# Designing a minibinder for free methionine-R-sulfoxide reductase

The target, free methionine-R-sulfoxide reductase: MFSFSDNDLQHLPRNLQSLIADDDNLISVLANTSALLNQQLTDINWVGFYLLNAQNILTLGPFQGKIACTRIAVGKGVCGQAVAQNRILRIDNVHQFEGHIACDSASNSEIVLPLHKNGEIIGVLDIDSPHFARFTEQEQTILAECITILEQHLSTLP

The starting 65-residue binder: VRAKKTPEELAESALDQLEELEKNPNDYPTKEDYEKAIELAEEALRIAEEKGVDVAAKIRARARR

Predicted starting complex, target first:
């Protein structure tokens, strides 16, 4: 069992690398990544992955938090738009986001980062907070580094 | 279609955040990040008040905690 300090944003990328280095299973990698992020990010209420299925629909993957939507169409909500635009979406107020879908009524802000394998988008990392403007540019940079670490690890898996 | 936050829930969440910001003003990396968070939370309170929430009563109740 790995032991990481709570609320350790500064060391999050290196902790992630250490956590997943010997894990060759996609589901456990994403599950433990969700758990690490939930432990090391303050003031969030949901963190997890949605994975694109064969019909190009985001399907609920490993996560931490309350019950969530199980399916999100590309182009719908922050997650679906992040896929459609293939870019990070950082939303300071979800109530002002056109097309927001309210899977968790407790959230006020959200950040969604696309996840790629072999250059192809396979899903998203989605993080919600009950606070407005919870995710800053600095945190986006750190989370993007975490996504790069994940993507590099996933490229080594079958 | 799932329901949005009620005006009461919006006010409670905004007040929660304003209290956290008051306690921890340096939790945000820059002054601009801090001010944006305050601005959005205060706007949420104005919206809730326009919809009938007694925000002053909620503030008084929280002061007694």
């Amino acid at each position: 069992m790995f032991s990481f300090s709570d609320n350790d944003l500064q060391h999050l990328p290196r902790n992630l690398q250490s956590l997943i280095a010997d894990d060759d299973n996609l589901i456990s990698v994403l599950a433990n990544t969700s758990a690490l992020l939930n432990q090391q990010l303050t003031d969030i209420n949901w963190v997890g992955f949605y994975l694109l299925n064969a019909q190009n629909i985001l399907t609920l993957g490993p996560f931490q938090g309350k019950i969530a939507c199980t399916r999100i169409a590309v182009g719908k909500g922050v997650c679906g738009q992040a896929v459609a635009q293939n870019r990070i979406l950082r939303i300071d107020n979800v109530h002002q986001f056109e097309g927001h879908i309210a899977c968790d009524s407790a959230s006020n802000s959200e950040i969604v980062l696309p996840l790629h394998k072999n250059g192809e988008i396979i899903g998203v990392l989605d993080i919600d907070s009950p606070h407005f403007a919870r995710f800053t540019e600095q945190e986006q940079t750190i989370l993007a580094e975490c996504i790069t670490i994940l993507e590099q690890h996933l490229s080594t898996l079958p | 279609v799932r329901a949005k936050k009620t005006p009461e829930e919006l006010a409670e969440s905004a007040l929660d955040q304003l209290e956290e910001l008051e306690k921890n003003p340096n939790d945000y990396p820059t002054k601009e990040d801090y001010e944006k968070a305050i601005e959005l939370a205060e706007e949420a309170l104005r919206i809730a008040e326009e919809k009938g929430v007694d925000v002053a009563a909620k503030i008084r109740a929280r002061a007694r905690r």

The site consists mostly of target loops, around D92, S105 and H131 to T136. The binder meets them with two helices, their connecting loop and its N-terminal loop. Every structure and outcome here is computed, with no experimental confirmation.

Each round starts from the running best and is compared with it. Residues belong to the binder unless marked as the target's.

## The helices and the N-terminal loop

Problem 1. Does the L10->A/Q17->L variant gain or lose predicted affinity?

Solution. It loses a great deal, leaving no reliable pose. In the first helix, L10 only grazes the target, while Q17 lies against target H131 and F132 and hydrogen-bonds to the latter's backbone. Leucine cannot make that bond, a plausible cause, though neither substitution is isolated.

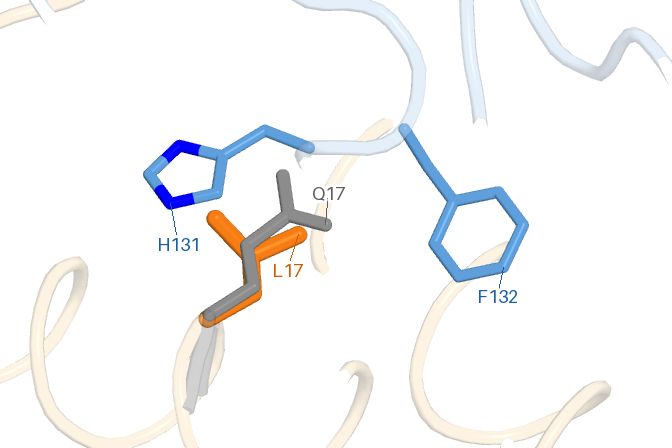
Q17->L overlaid on the earlier pose beside target H131 and F132, with the old side chain gray, the new orange and target residues blue. Each close-up shows one of several predicted models, with close polar atoms joined by dashes; the text counts only contacts that most of the models share.

Problem 2. Would K5->Q likely compromise the binder's hold?

Solution. Unlikely; the predicted hold stays about the same. K5, in the N-terminal loop, hydrogen-bonds to target N108 and the backbone of target S105 to S107. Glutamine keeps the bond to target S105 and adds one to target H95, perhaps compensating. K5 stays.

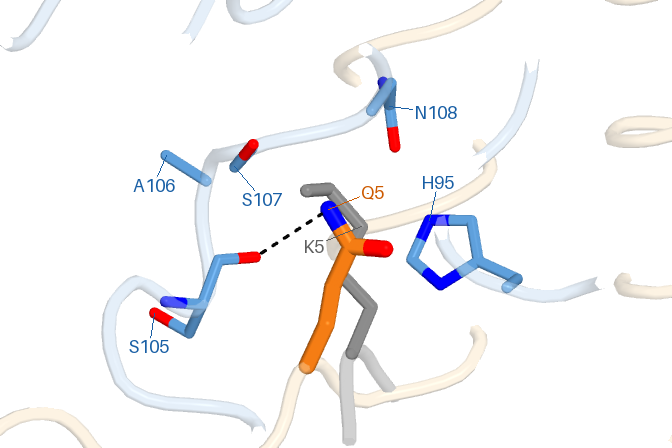
K5->Q beside target H95 and S105 to N108.

Problem 3. Is predicted binding lower or higher after L10->E/L40->F?

Solution. Far lower, with no dependable pose. L40, in the second helix, rests against target D92 and F132. Phenylalanine adds bulk there, while glutamate at position 10 brings charge near the same target ring; their effects cannot be separated.

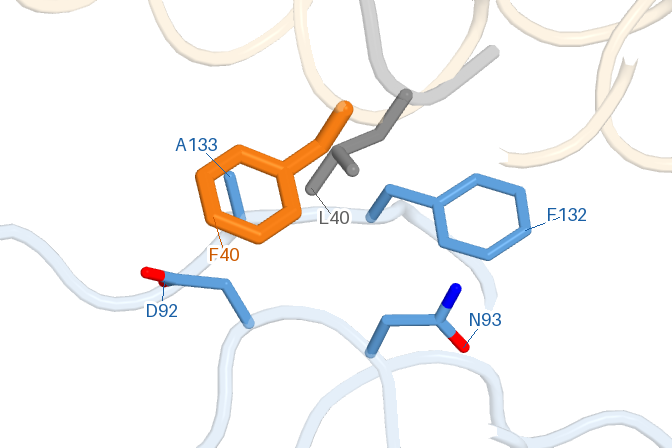
L40->F beside target D92, N93, F132 and A133.

Problem 4. How would you classify E20->F: predicted binding increased, decreased or unchanged?

Solution. Increased. E20, in the first helix, hardly reaches target H131, whereas phenylalanine settles against it and target D43. A neutral ring probably suits a histidine and an acid better than a carboxylate does. This becomes the running best.

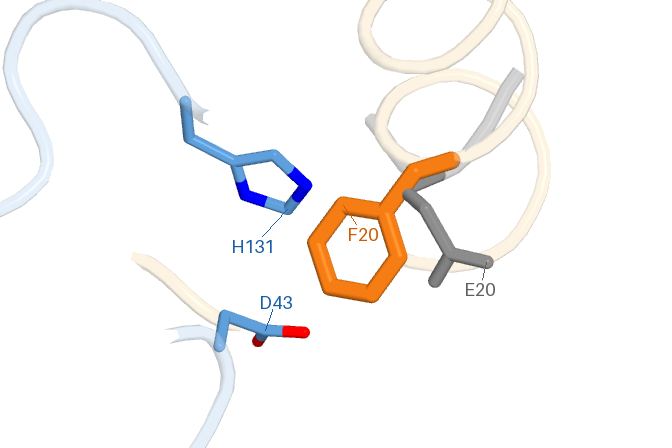
E20->F beside target D43 and H131.

Problem 5. Would you expect Q17->H/D33->N to loosen the hold?

Solution. No, the modelled hold is essentially unchanged. Histidine preserves glutamine's contacts, including the bond to target F132's backbone. N33, in the second helix, adds a bond to target A133's backbone, yet the pair brings no net gain and is dropped.

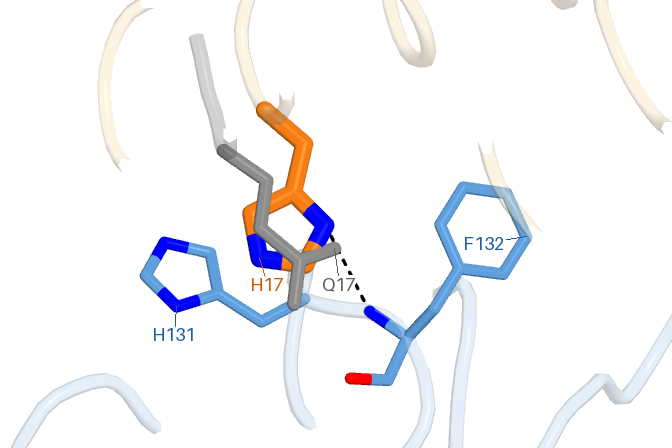
Q17->H beside target H131 and F132.

## The binder's loops and their neighbours

Problem 6. Does R2->Q gain or lose predicted affinity?

Solution. Neither; it is roughly conserved. In the running best, R2 touches target S105 and forms a salt bridge with target D128. Glutamine merely brushes target H100 to A102, so the bridge seems dispensable. The running best stands.

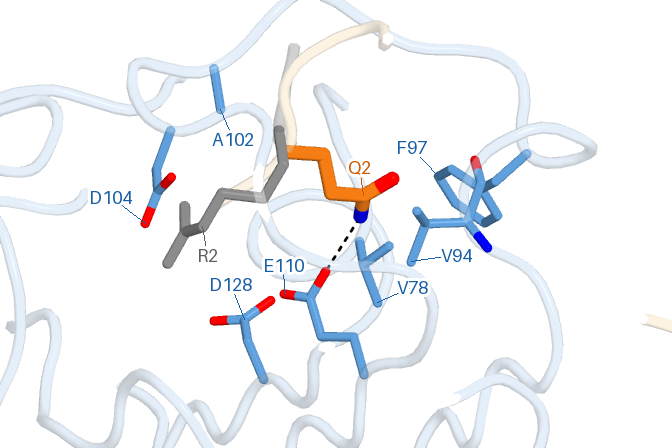
R2->Q with target residues including A102, D104 and D128.

Problem 7. Would P25->V likely compromise the hold?

Solution. Yes, the predicted hold weakens. P25, in the connecting loop, only skims target F2, and valine makes no lasting contact. These contacts explain little; proline may help shape the loop, and it stays.

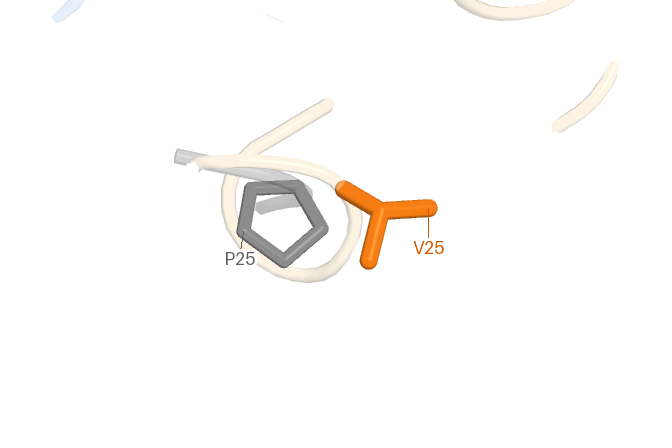
P25->V, with no target residue near enough to draw.

Problem 8. Is computed binding lower or higher after K4->N/L40->M?

Solution. Neither; essentially the same. Position 4 hardly engages the target either way. Methionine keeps leucine's contacts with target D92, N93 and F132 and adds target A133, but K36 and A41 lose contacts there, possibly offsetting this. Neither substitution is kept.

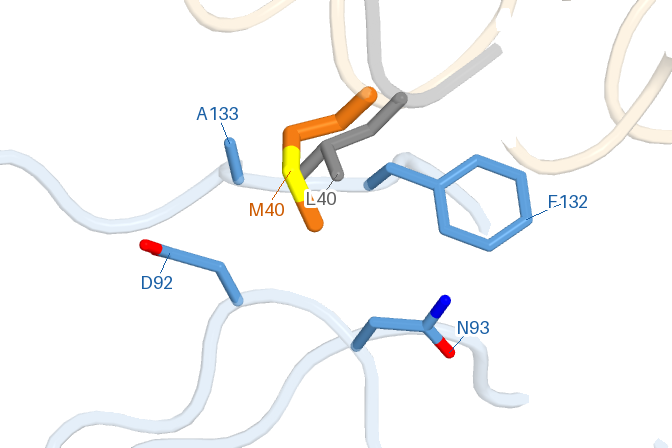
L40->M beside target D92, N93, F132 and A133.

Problem 9. Does R2->Y/L40->Y leave predicted binding increased, decreased or unchanged?

Solution. About unchanged. Y2 trades the salt bridge for hydrogen bonds to the backbone of target I67 and A68. Y40 covers the same patch as methionine, suggesting room for a ring there. The pair is set aside.

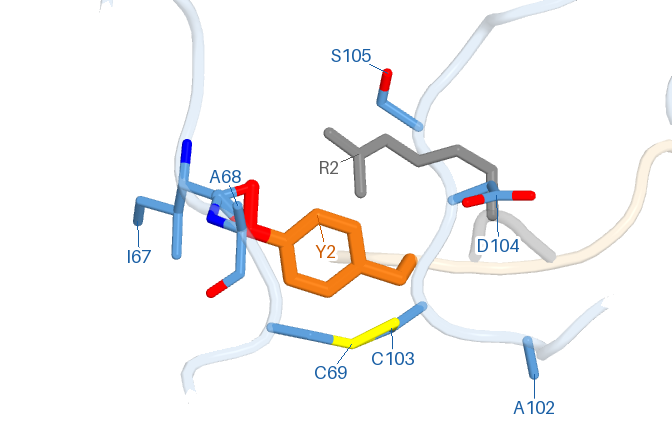
R2->Y near target I67, A68 and C103, with the old binder overlaid on the new pose.

Problem 10. Would you expect N26->D to loosen the hold?

Solution. No, the predicted hold barely moves. N26 brushes target M1 to F4, and aspartate finds no steady partner, so little seems at stake. N26 remains.

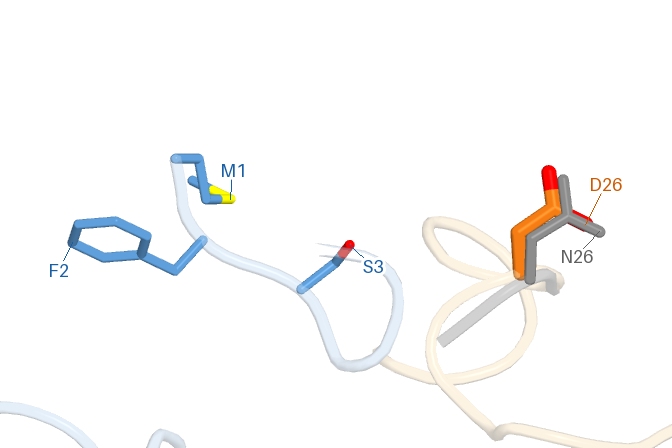
N26->D near target M1, F2 and S3.

Problem 11. Does the Y28->V variant gain or lose modelled affinity?

Solution. It loses heavily and cannot be placed with confidence. Y28 reaches from the connecting loop to touch target T136 and hydrogen-bond to target F132's backbone. Valine, short and nonpolar, presumably cannot replace that anchor.

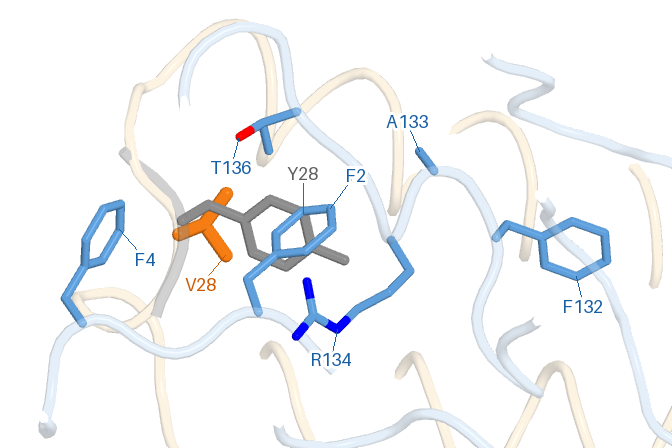
Y28->V near target F132, A133 and T136.

Problem 12. Would A3->I/T30->W likely compromise the hold?

Solution. Yes, severely, according to the prediction, which yields no trustworthy pose. A3 lies against target C103, sharing a backbone hydrogen bond, while T30 grazes target F2. Either larger side chain might crowd its loop's surroundings.

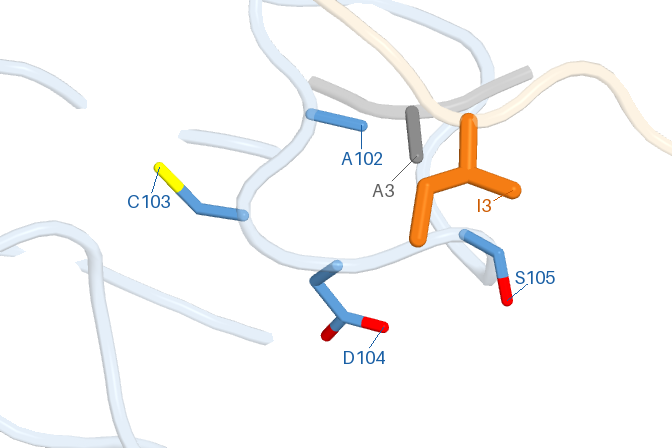
A3->I beside target A102 to S105.

Problem 13. Is predicted binding lower or higher after R2->K/Y34->K?

Solution. Higher. K2 gives up the salt bridge to target D128, and K34, in the second helix, loses tyrosine's contact with target F2. Although P29 gains a contact with target Q138, the contacts do not readily explain the improvement. Both substitutions enter the running best.

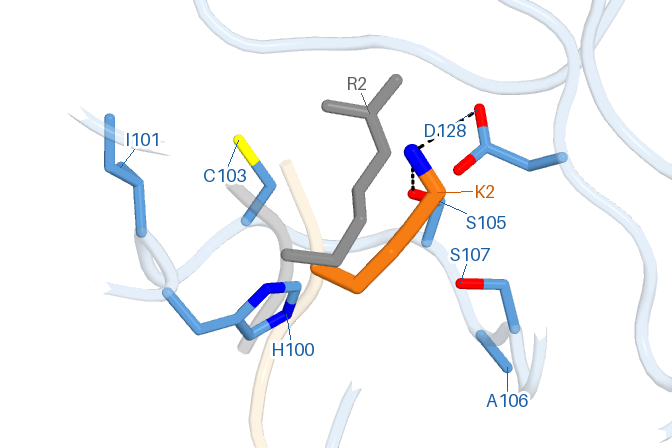
R2->K with target C103, S105 and D128.

## The face toward target H131 to T136

Problem 14. How would you classify the effect of A41->K on predicted binding?

Solution. Sharply decreased, with no convincing pose. A41, in the second helix, sits against target F132, where a long, charged side chain probably cannot fit.

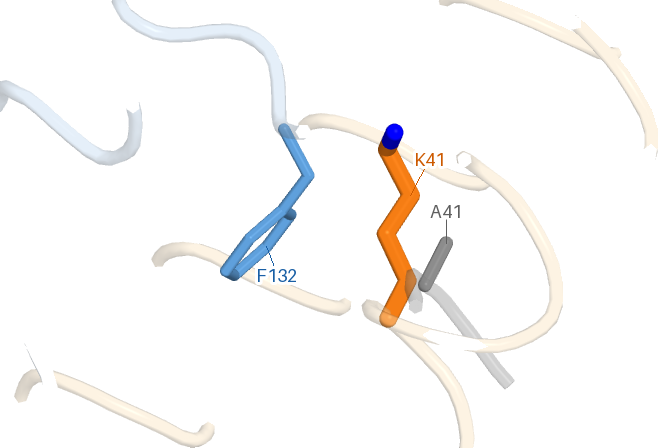
A41->K beside target F132.

Problem 15. Would you expect D33->N alone to loosen the hold?

Solution. No, it greatly tightens the predicted hold, giving a new running best. Aspartate simply rests against target T136; asparagine hydrogen-bonds to the backbone of target A133 and F135. Its amide can donate hydrogen bonds as well as accept them, which likely suits this loop. Round 5 includes the same substitution without benefit, perhaps because of H17 or the different residues at positions 2 and 34.

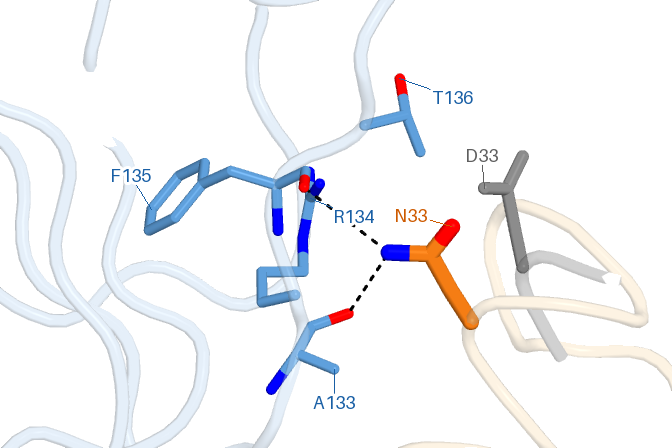
D33->N beside target A133 to T136.

Problem 16. Does Y28->D/L40->R gain or lose predicted affinity?

Solution. It loses badly, and the pose becomes uncertain. Y28 now touches target H131 while bonding to target F132's backbone, and L40 also meets that phenylalanine. Losing the tyrosine could suffice, given round 11, but arginine's charge may contribute.

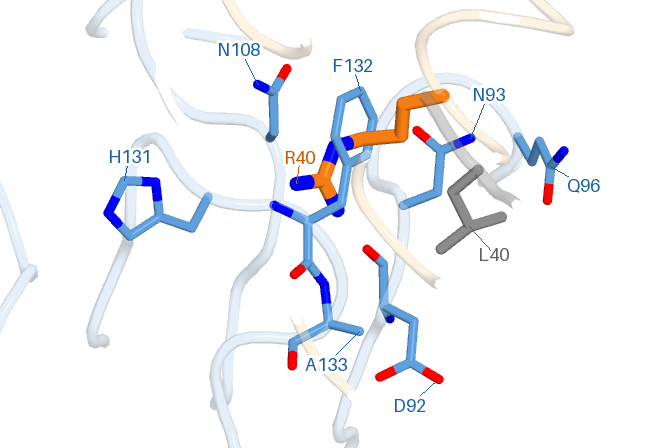
L40->R overlaid on the earlier pose near target D92, N93 and F132.

Problem 17. Would A41->L likely compromise the hold?

Solution. Yes, the modelled hold is far weaker, with no reliable pose. Leucine is nonpolar yet, like lysine, fails to replace alanine against target F132, which points to size as the limit.

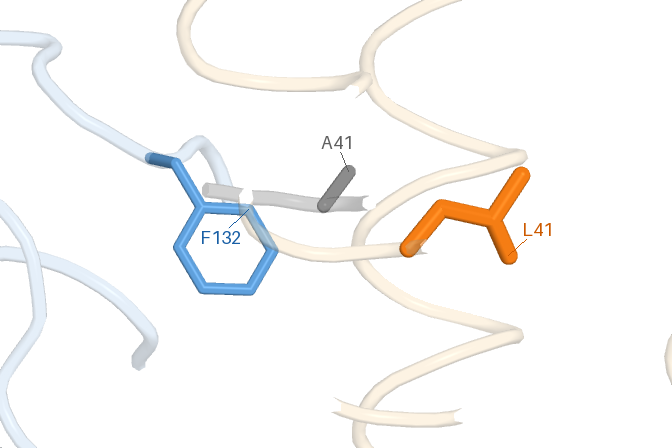
A41->L overlaid on the earlier pose beside target F132.

Problem 18. Is computed binding lower or higher after S13->E/F20->L?

Solution. Much lower, leaving the placement unresolved. In the first helix, S13 hydrogen-bonds to target N108 and F20 lies against target H131. A longer, charged residue could disrupt the first contact, and losing the ring could weaken the second; either may be responsible.

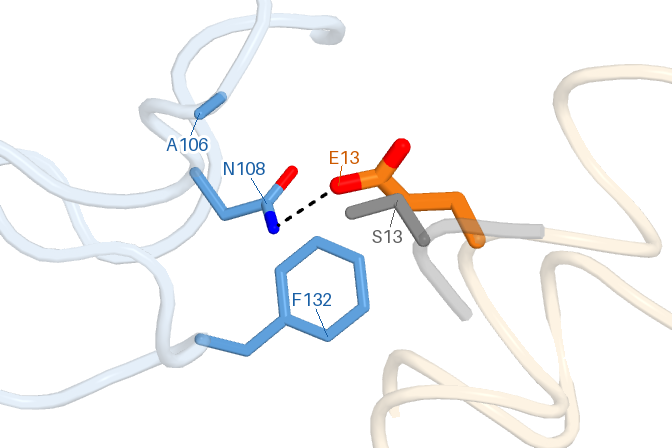
S13->E near target A106, N108 and F132.

Problem 19. Does A37->F/E43->H leave predicted binding increased, decreased or unchanged?

Solution. Greatly decreased, without a dependable pose. In the second helix, A37 sits against target F132, whereas E43 only grazes target Q96. Crowding at position 37 seems the likelier cause, though it is not tested alone.

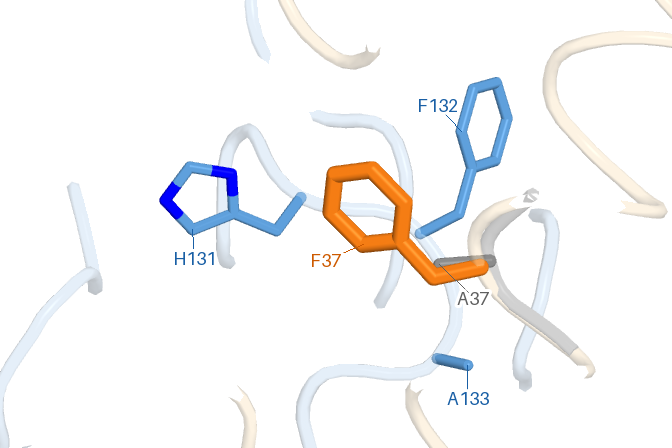
A37->F beside target H131, F132 and A133.

## What the target wants

The best design overall carries R2->K/E20->F/D33->N/Y34->K and is predicted to bind far better than the start: VKAKKTPEELAESALDQLEFLEKNPNDYPTKENKEKAIELAEEALRIAEEKGVDVAAKIRARARR

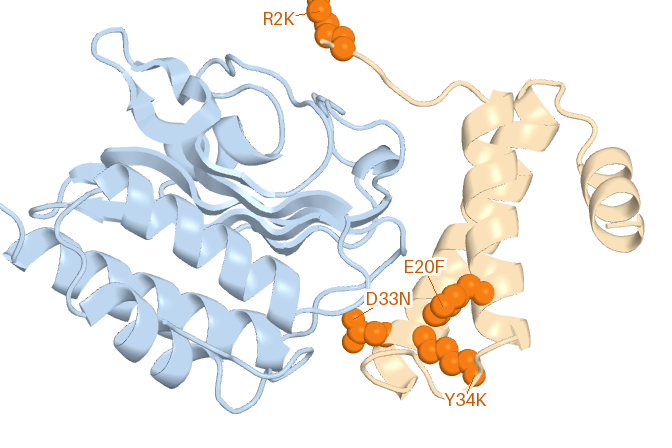
The final complex, with the target pale blue, the binder pale orange and side chains that differ from the start as orange spheres.

The predictions favor a close fit around target F132: small alanines at binder positions 37 and 41, and a larger, mostly nonpolar residue at 40, where leucine serves and methionine and tyrosine appear tolerated. An aromatic ring at position 20 suits neighbouring target H131.

They also favor hydrogen bonds to that target loop's backbone, supplied by the amides of Q17 and N33 and by Y28. S13 and K5 add polar contacts around target S105 to N108, although position 5 accepts glutamine and position 2 tolerates varied side chains.

They argue against enlarging A41 and probably A37, shortening Y28, or replacing P25. Changes at L10 or S13 and bulk at A3 or T30 also deserve caution, though that evidence comes only from paired substitutions.